# Design review of an antibody Fv against a DUF2783 protein

Target, a DUF2783 domain-containing protein from Hyphomicrobiales: MQTTIRNPVSPDQLTLLQQVFDETCAQHQIDKASPDGEALAIILVHSLQKGLGDREKLEALAQILAENR

Starting Fv, with the heavy chain (HC) and light chain (LC) each numbered sequentially: VH: EVQLVQSGAEVKKPGSSVKVSCKASGYTFIVNFYHWVRQAPGQGLEWIGEIFPFFGETKYNQKFKDRATLTVDKSTSTAYMELSSLRSEDTAVYYCAREDPRDGEQPQNVWGQGTLVTVSS VL: DIQMTQSPSSVSASVGDRVTITCKASQSVGLYLAWYQQKPGKSPKLLIYKASGLASGVPSRFSDSGSGTDFTLTISSLQPEDFATYFCQQDVSIPLTFGGGTKVEIK

The two are predicted to dock like this:
């Protein structure tokens, strides 16, 4: 079942997402332009748009994705 | 190849419960959303809810909230839907379906084969 | 809940006919509408997502139009494999809801 993401992302949410993404990529030595970096970004944006985008959730998701890349 | 394989058909008595399984293969389970949808004979499709395996986070159609429970077993990559206090109107084919955030350009049509649940006295 | 109303509920048509199916939402869904095809005994198959994107492998004779509340699926020249039931689905708010379906039958 394909679902379409439509919730707008606020400037505060974009800032949070970027912080989590940048920190995770730095900690795990992930090139942001690599397939792993792109997949991480896509999944974090999707989680945010699904309402699962508080800092703790984004950090937990980012960590496990980075560890299991 | 991505597949969702569901458990077999079940015949249940009114008032009992049913638990349908949906096993994912060839694929990372925890980063996808899993939806449950049912279809009564000759009727349209009805969304029951969704689960995100990583957090165990669920969202339900309010119609089912008191009777439906969605769970996952991460170690076996299996999603479950349990429906309690069964009635004859719960007779339907129950489907699981996958939502993959990474299917940006070309969404894949990934549904299980369906599980017929028949509720009769 | 967003109610999805399809019309007609059924249509009898011949191979080569143009078939048009309408879906109306009780409130705006923007572009977030999908179309599914379902044959008896089978799970639904995605045809169109985001109200204009053909899913992979879907023939060009399938198209859609609309936004907001009014949407149309068109089969430009009906083929034997197109006899099926078609559903629209909104993906804007939970619960996700489907139209009641349109059965396309051989005349």
């Amino acid at each position: 079942m394909q679902t379409t993401i439509r919730n707008p992302v606020s400037p505060d949410q974009l800032t949070l997402l970027q912080q989590v993404f940048d920190e995770t990529c730095a900690q795990h030595q992930i090139d942001k332009a690599s397939p792993d970096g792109e997949a991480l970004a896509i999944i974090l944006v999707h989680s945010l748009q699904k309402g699962l985008g508080d800092r703790e959730k984004l950090e937990a998701l980012a960590q496990i994705l980075a560890e299991n890349r | 190849e991505v597949q969702l394989v569901q458990s077999g058909a079940e015949v249940k008595k009114p008032g009992s419960s049913v638990k349908v399984s949906c096993k994912a293969s060839g694929y990372t389970f925890i980063v996808n959303f899993y939806h449950w949808v049912r279809q009564a004979p000759g009727q349209g499709l009805e969304w029951i809810g969704e689960i995100f395996p990583f957090f165990g986070e669920t969202k339900y159609n309010q119609k089912f909230k008191d009777r439906a429970t969605l769970t996952v077993d991460k170690s076996t990559s299996t999603a479950y839907m349990e429906l309690s206090s069964l009635r004859s109107e719960d007779t339907a084919v129950y489907y699981c379906a996958r939502e993959d955030p990474r299917d940006g350009e070309q969404p894949q049509n990934v549904w299980g084969q369906g599980t017929l649940v028949t509720v009769s006295s | 809940d967003i109610q999805m109303t399809q019309s007609p509920s059924s249509v009898s048509a011949s191979v080569g006919d143009r078939v048009t199916i309408t879906c109306k939402a009780s409130q705006s869904v923007g572009l977030y509408l999908a179309w599914y095809q379902q044959k008896p005994g089978k799970s639904p198959k995605l045809l169109i997502y985001k109200a204009s994107g053909l899913a992979s492998g879907v023939p060009s004779r399938f198209s859609d139009s609309g936004s907001g509340t009014d949407f149309t699926l068109t089969i430009s020249s009906l083929q034997p494999e197109d006899f099926a039931t078609y559903f629209c689905q909104q993906d804007v708010s939970i619960p996700l809801t489907f139209g009641g379906g349109t059965k396309v039958e051989i005349k």

All structures and binding effects described here were predicted by a model, and experiments might show something different.

## The target's helices and N-terminal loop

The first mutant combined HC F54Y with LC D91T. In CDR-H2, HC F54 lay against target A60, L61 and I64, while LC D91 in CDR-L3 touched target T3 and hydrogen-bonded to the T4 backbone. The pair was predicted to be neutral, so the starting design remained the baseline. In a shifted pose, HC Y54 lost target L61, and CDR-L3 formed backbone hydrogen bonds with target T3, I5 and R6. Gains and losses may have cancelled.

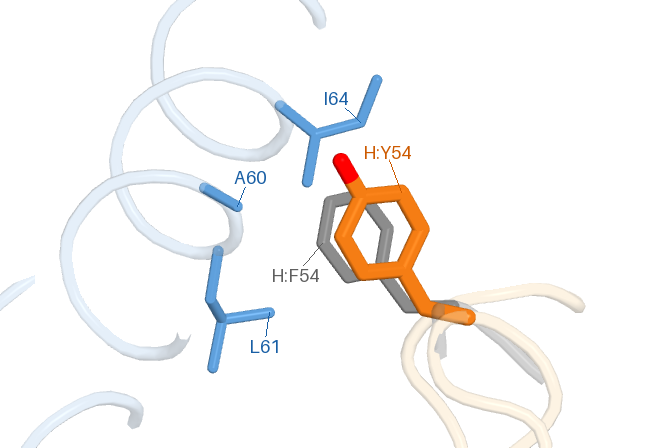
HC F54Y beside target A60, L61 and I64, with the old side chain gray, the new one orange and target residues blue. Each close-up shows one of several predicted models, with close polar atoms joined by dashes; the text goes by what most predictions agree on, which may be fewer bonds.

Next came HC P101L in CDR-H3 and LC V92L in CDR-L3. The proline had rested on target H46, and the valine had only grazed target R6. Predicted binding was much stronger, and this mutant became the baseline. HC L101 spread across target I43, H46, S47 and K50, with a backbone hydrogen bond to H46. LC L92 met target T4 and paired with the I5 backbone. The pose moved, bringing HC E99 and LC D91 into salt bridges with target R6. Leucine plausibly covered the helix better than proline, although either mutation could have driven the gain.

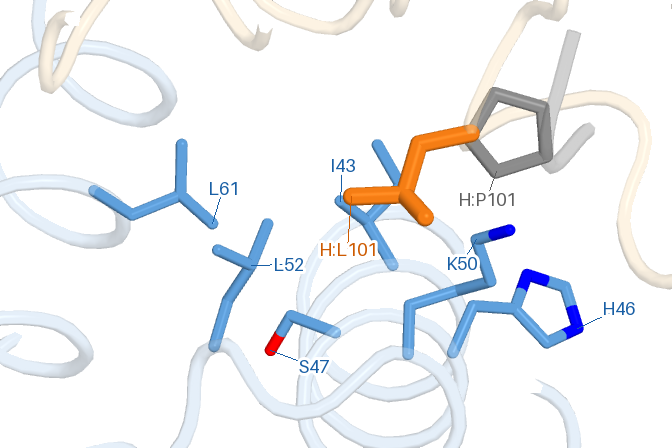
HC P101L among target I43, H46, S47 and K50.

HC L101Q replaced that leucine on target I43, H46, S47 and K50, while LC D91G removed an acid paired with target R6. The mutant was predicted to bind far worse. It could not be placed reliably on the target, so any explanation, such as lost nonpolar packing, remained a guess.

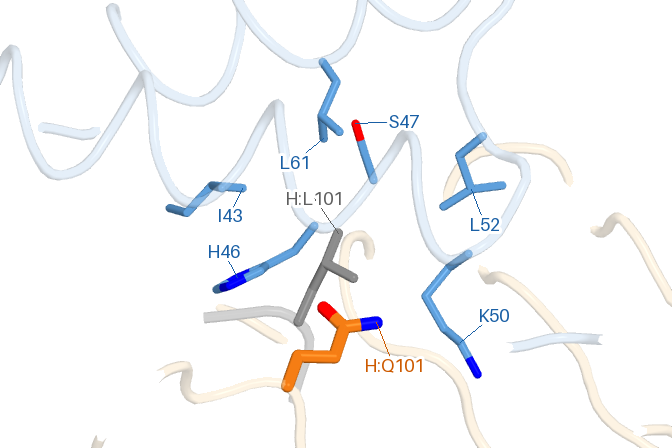
HC L101Q laid onto the baseline pose, near target I43, H46, S47 and K50.

HC V31Y enlarged a CDR-H1 residue touching target L65, and LC S93N replaced a serine hydrogen-bonded to target Q2. Together they were expected to reduce affinity. The tyrosine still reached only target L65, while the asparagine left target Q2 to touch T3 and hydrogen-bond to T4. These contacts did not explain the decline.

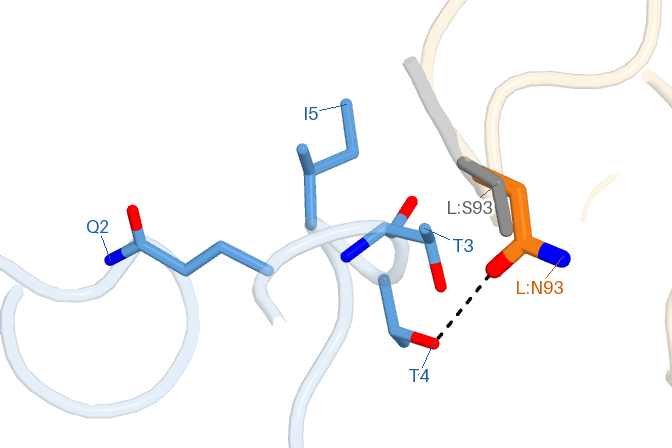
LC S93N alongside target Q2, T3, T4 and I5.

HC F52M was paired with LC L92Y. The phenylalanine had contacted target L52, and the leucine had touched target T4 while bonding to the I5 backbone. This was a poorer predicted binder. Those contacts survived and others appeared, including a backbone bond from LC Y92 to target R6. Flexible methionine may have supported target L52 less well than a flat ring did.

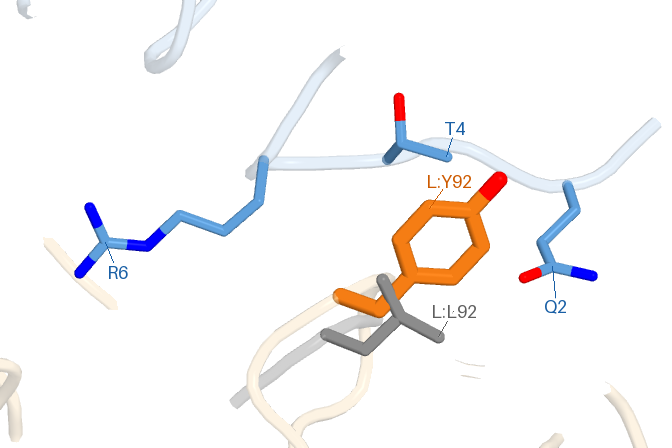
LC L92Y near target Q2, T4 and R6.

## CDR-H3 and the surface around target R6 and K50

HC G104I and HC E105D changed neighbours that made only glancing contact, the glycine with target R6 and H46 and the glutamate with target R6 and Q49. They were expected to enhance affinity, and both entered the baseline. HC I104 settled against target H46, Q49 and K50 and made a backbone hydrogen bond to R6, which also bonded to LC Y49. HC D105 had no lasting contact. The likeliest reason was that isoleucine filled space glycine had left empty, though an effect of the aspartate on loop shape could not be excluded.

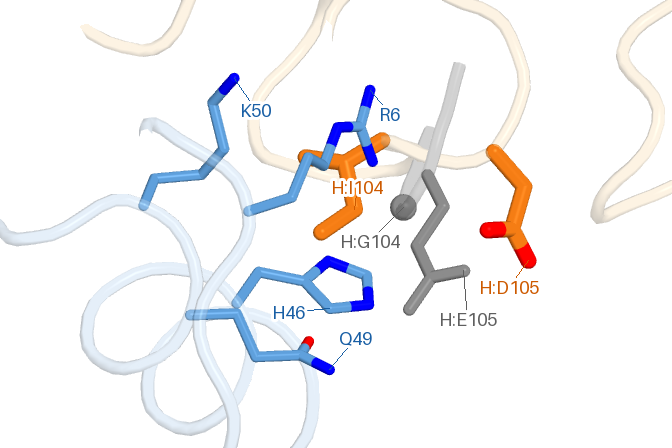
HC G104I and HC E105D with target R6, H46, Q49 and K50.

HC F54L removed the ring lying on target A60, L61 and I64, and HC E99D shortened the acid bridging target R6 and K50. Predicted binding was essentially unchanged, and the baseline was kept. HC L54 retained target L61 and I64, while HC D99 merely brushed target K50. Apparently neither the ring nor those salt bridges were essential, perhaps because pairing charges also carries the cost of shedding their water.

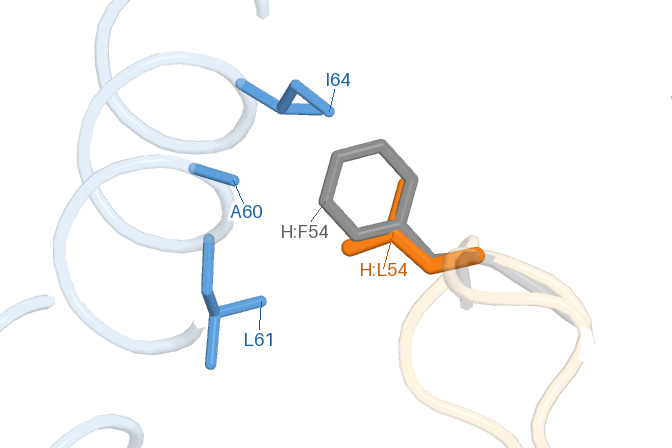
HC F54L against target A60, L61 and I64.

The following mutant carried HC F55E and HC L101T. The phenylalanine had covered target L52, K57 and A60, and the leucine had sat on target I43 and H46, with a backbone bond to the latter. The combination was predicted to be strongly deleterious. HC E55 formed a salt bridge with target K57, but left L52 and A60, and HC E57 lost its own bridge to that lysine. HC T101 still touched target I43 and H46 without the backbone bond. Reduced nonpolar coverage at either site could have been responsible.

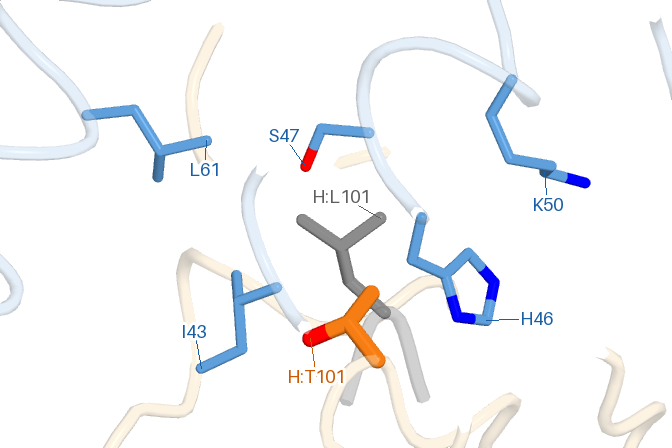
HC L101T facing target I43, H46, S47 and K50.

HC F54L then returned with HC E99Y, again altering the ring on target A60, L61 and I64 and the acid between target R6 and K50. Predicted binding was much weaker. HC L54 behaved as before, but HC Y99 contacted target Q2 in place of the basic residues, and HC I104 lost target Q49 and K50. Since HC F54L had been tolerated alongside HC E99D, the difference lay with the tyrosine. A bulky, uncharged ring probably suited this positive site poorly and disturbed the nearby loop.

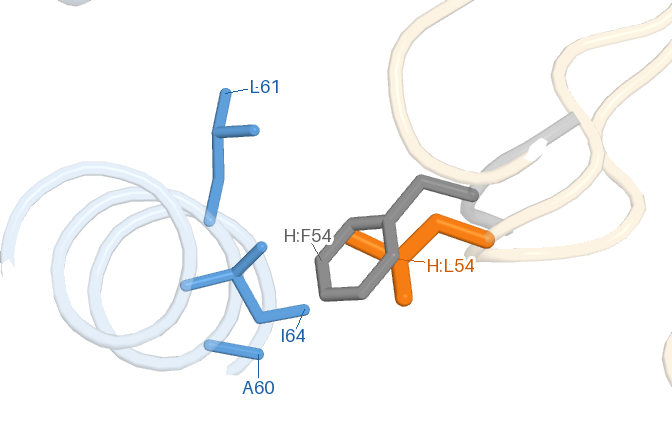
HC F54L, from the mutant also carrying HC E99Y, with target A60, L61 and I64.

## CDR-H2 around target L52 and K57

HC F55G stripped away the side chain covering target L52, K57 and A60, while LC L92R put a charge where leucine had touched target T4. The result was a far poorer predicted binder. HC G55 made no persistent contact, and LC R92 kept the backbone bond to target I5 but lost T4. Both sites gave up packing, which likely contributed.

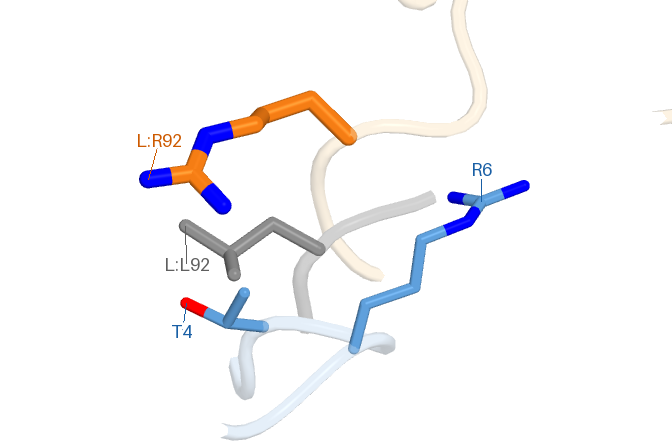
LC L92R beside target T4 and R6.

HC F52V and HC F55Q replaced rings that shared target L52, with HC F55 also reaching target K57 and A60. These mutations were expected to reduce affinity sharply. The valine still met target L52, but the glutamine touched only K57. Losing the rings probably left the target's leucine less well buried.

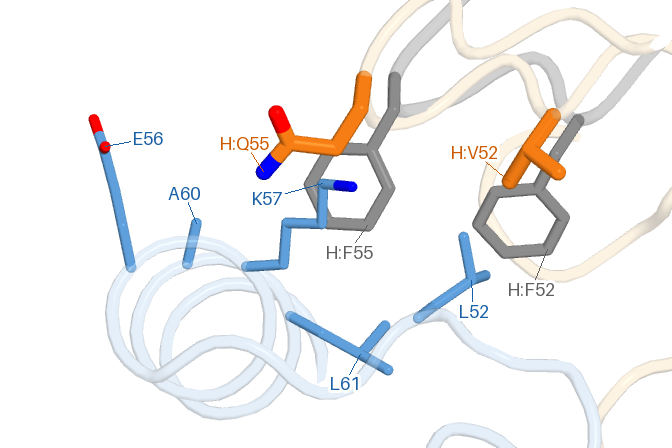
HC F52V and HC F55Q around target L52, K57, A60 and L61.

HC F55R changed the same ring on target L52, K57 and A60, this time with HC E57D, which shortened the acid paired with target K57. This mutant was predicted to bind much worse. HC R55 found a salt bridge with target E56, and HC D57 kept its bridge while touching target L52. As with glutamate at HC 55, a new charge pair seemed a poor substitute for aromatic packing.

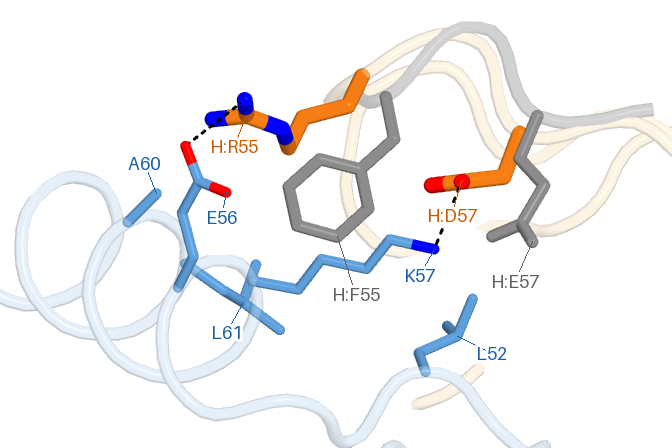
HC F55R and HC E57D near target L52, E56 and K57.

## Contacts with target R6 and the helical face

LC Y32Q in CDR-L1 and LC D91E altered partners of target R6, a tyrosine lying against it and an aspartate paired with its charge. They were predicted to be highly deleterious. Both new residues hydrogen-bonded to target T4 instead, the pose shifted, and HC E99 also lost its bridge to target R6. Dismantling the site around that arginine was a plausible cause.

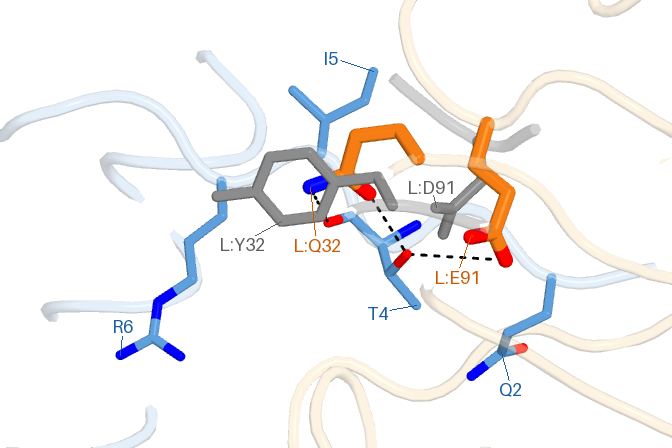
LC Y32Q and LC D91E with target Q2, T4, I5 and R6.

HC F33Y and HC F52Y added a hydroxyl to each ring, the first on target K50 and L52 and the second on L52 alone. Weaker binding was predicted. HC Y52 held its contact, but HC Y33 lost target L52. The hydroxyls may have been hard to accommodate beside this nonpolar side chain.

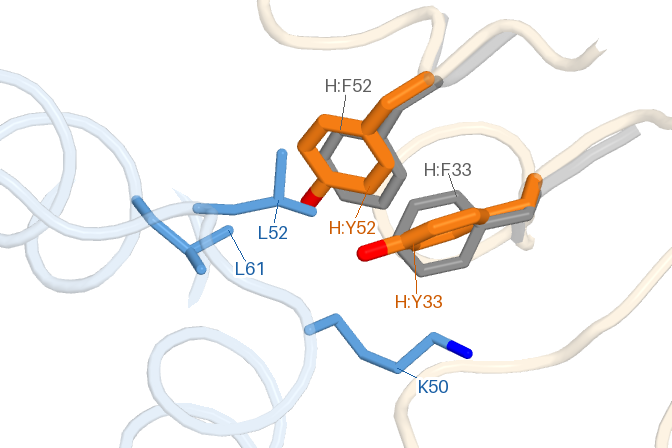
HC F33Y and HC F52Y next to target K50, L52 and L61.

HC F54V shrank the residue on target A60, L61 and I64, and LC D91Y replaced the aspartate bridged to target R6. This mutant was a better predicted binder and became the baseline. HC V54 only skimmed the helix, while HC F52 gained target L61. LC Y91 and HC I104 both now lay against target R6, and LC I94 met target I5. An aromatic ring can pack well along arginine, which may have outweighed the lost salt bridge, but the mutations were not tested separately.

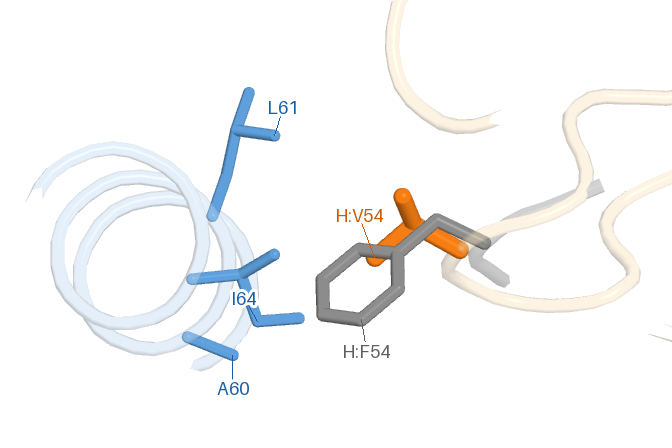
HC F54V opposite target A60, L61 and I64.

HC E57N neutralized the acid paired with target K57, and HC I104M replaced the isoleucine nestled among target R6, H46, Q49 and K50. The pair was expected to reduce affinity. HC N57 lost the salt bridge and scarcely reached target L52, while HC M104 kept its position's contacts except target Q49. Either loss could have mattered.

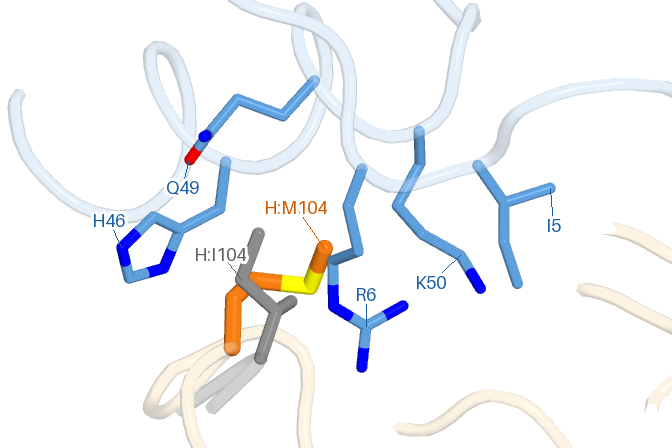
HC I104M amid target R6, H46, Q49 and K50.

HC R102Y changed an arginine resting on target I43, and LC Y91D restored aspartate where tyrosine had lain against target R6. The mutant was predicted to bind worse. HC Y102 reached target A39, I42 and I43 with a backbone bond to H46, and LC D91 regained its salt bridge. However, HC I104 no longer packed against target R6, nor LC I94 against target I5. This reversal supported a preference for tyrosine at LC 91, although HC R102Y may have had its own cost.

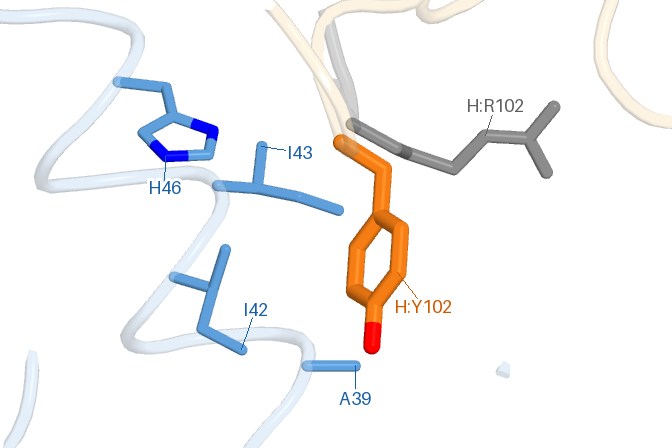
HC R102Y beside target A39, I42, I43 and H46.

## The interface as a whole

The best design carried HC F54V, P101L, G104I and E105D with LC D91Y and V92L. It was predicted to bind far better than the starting Fv, and its interface was modelled with confidence.

Its sequence: VH: EVQLVQSGAEVKKPGSSVKVSCKASGYTFIVNFYHWVRQAPGQGLEWIGEIFPVFGETKYNQKFKDRATLTVDKSTSTAYMELSSLRSEDTAVYYCAREDLRDIDQPQNVWGQGTLVTVSS VL: DIQMTQSPSSVSASVGDRVTITCKASQSVGLYLAWYQQKPGKSPKLLIYKASGLASGVPSRFSDSGSGTDFTLTISSLQPEDFATYFCQQYLSIPLTFGGGTKVEIK

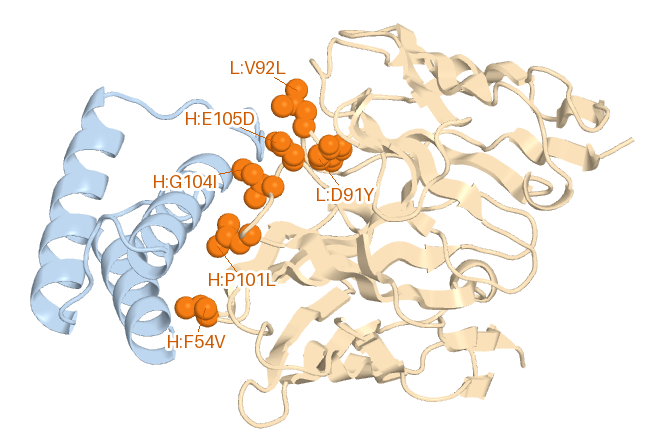
The whole final complex, with the target pale blue, the binder pale orange and side chains that differ from the start as orange spheres.

The predictions favored nonpolar coverage of this target, even around its charged residues, though paired mutations left most single-site preferences as inferences. The helix from target I43 to K50 suited branched aliphatic residues, leucine at HC 101 and isoleucine at HC 104. The patch around target L52 and K57 suited phenylalanine at HC 33, 52 and 55, with glutamate at HC 57. Target R6 was best accommodated by tyrosines at LC 32 and 91 with an acid nearby at HC 99, while LC L92 and I94 held target T3 to I5 through packing and backbone hydrogen bonds. HC 54 tolerated smaller nonpolar residues.

The predictions argued most strongly against replacing HC F55, putting a polar residue at HC 101 or a bulky ring at HC 99, and drawing LC 32 and 91 away from target R6. Added salt bridges or extra contacts did not by themselves mean stronger predicted binding.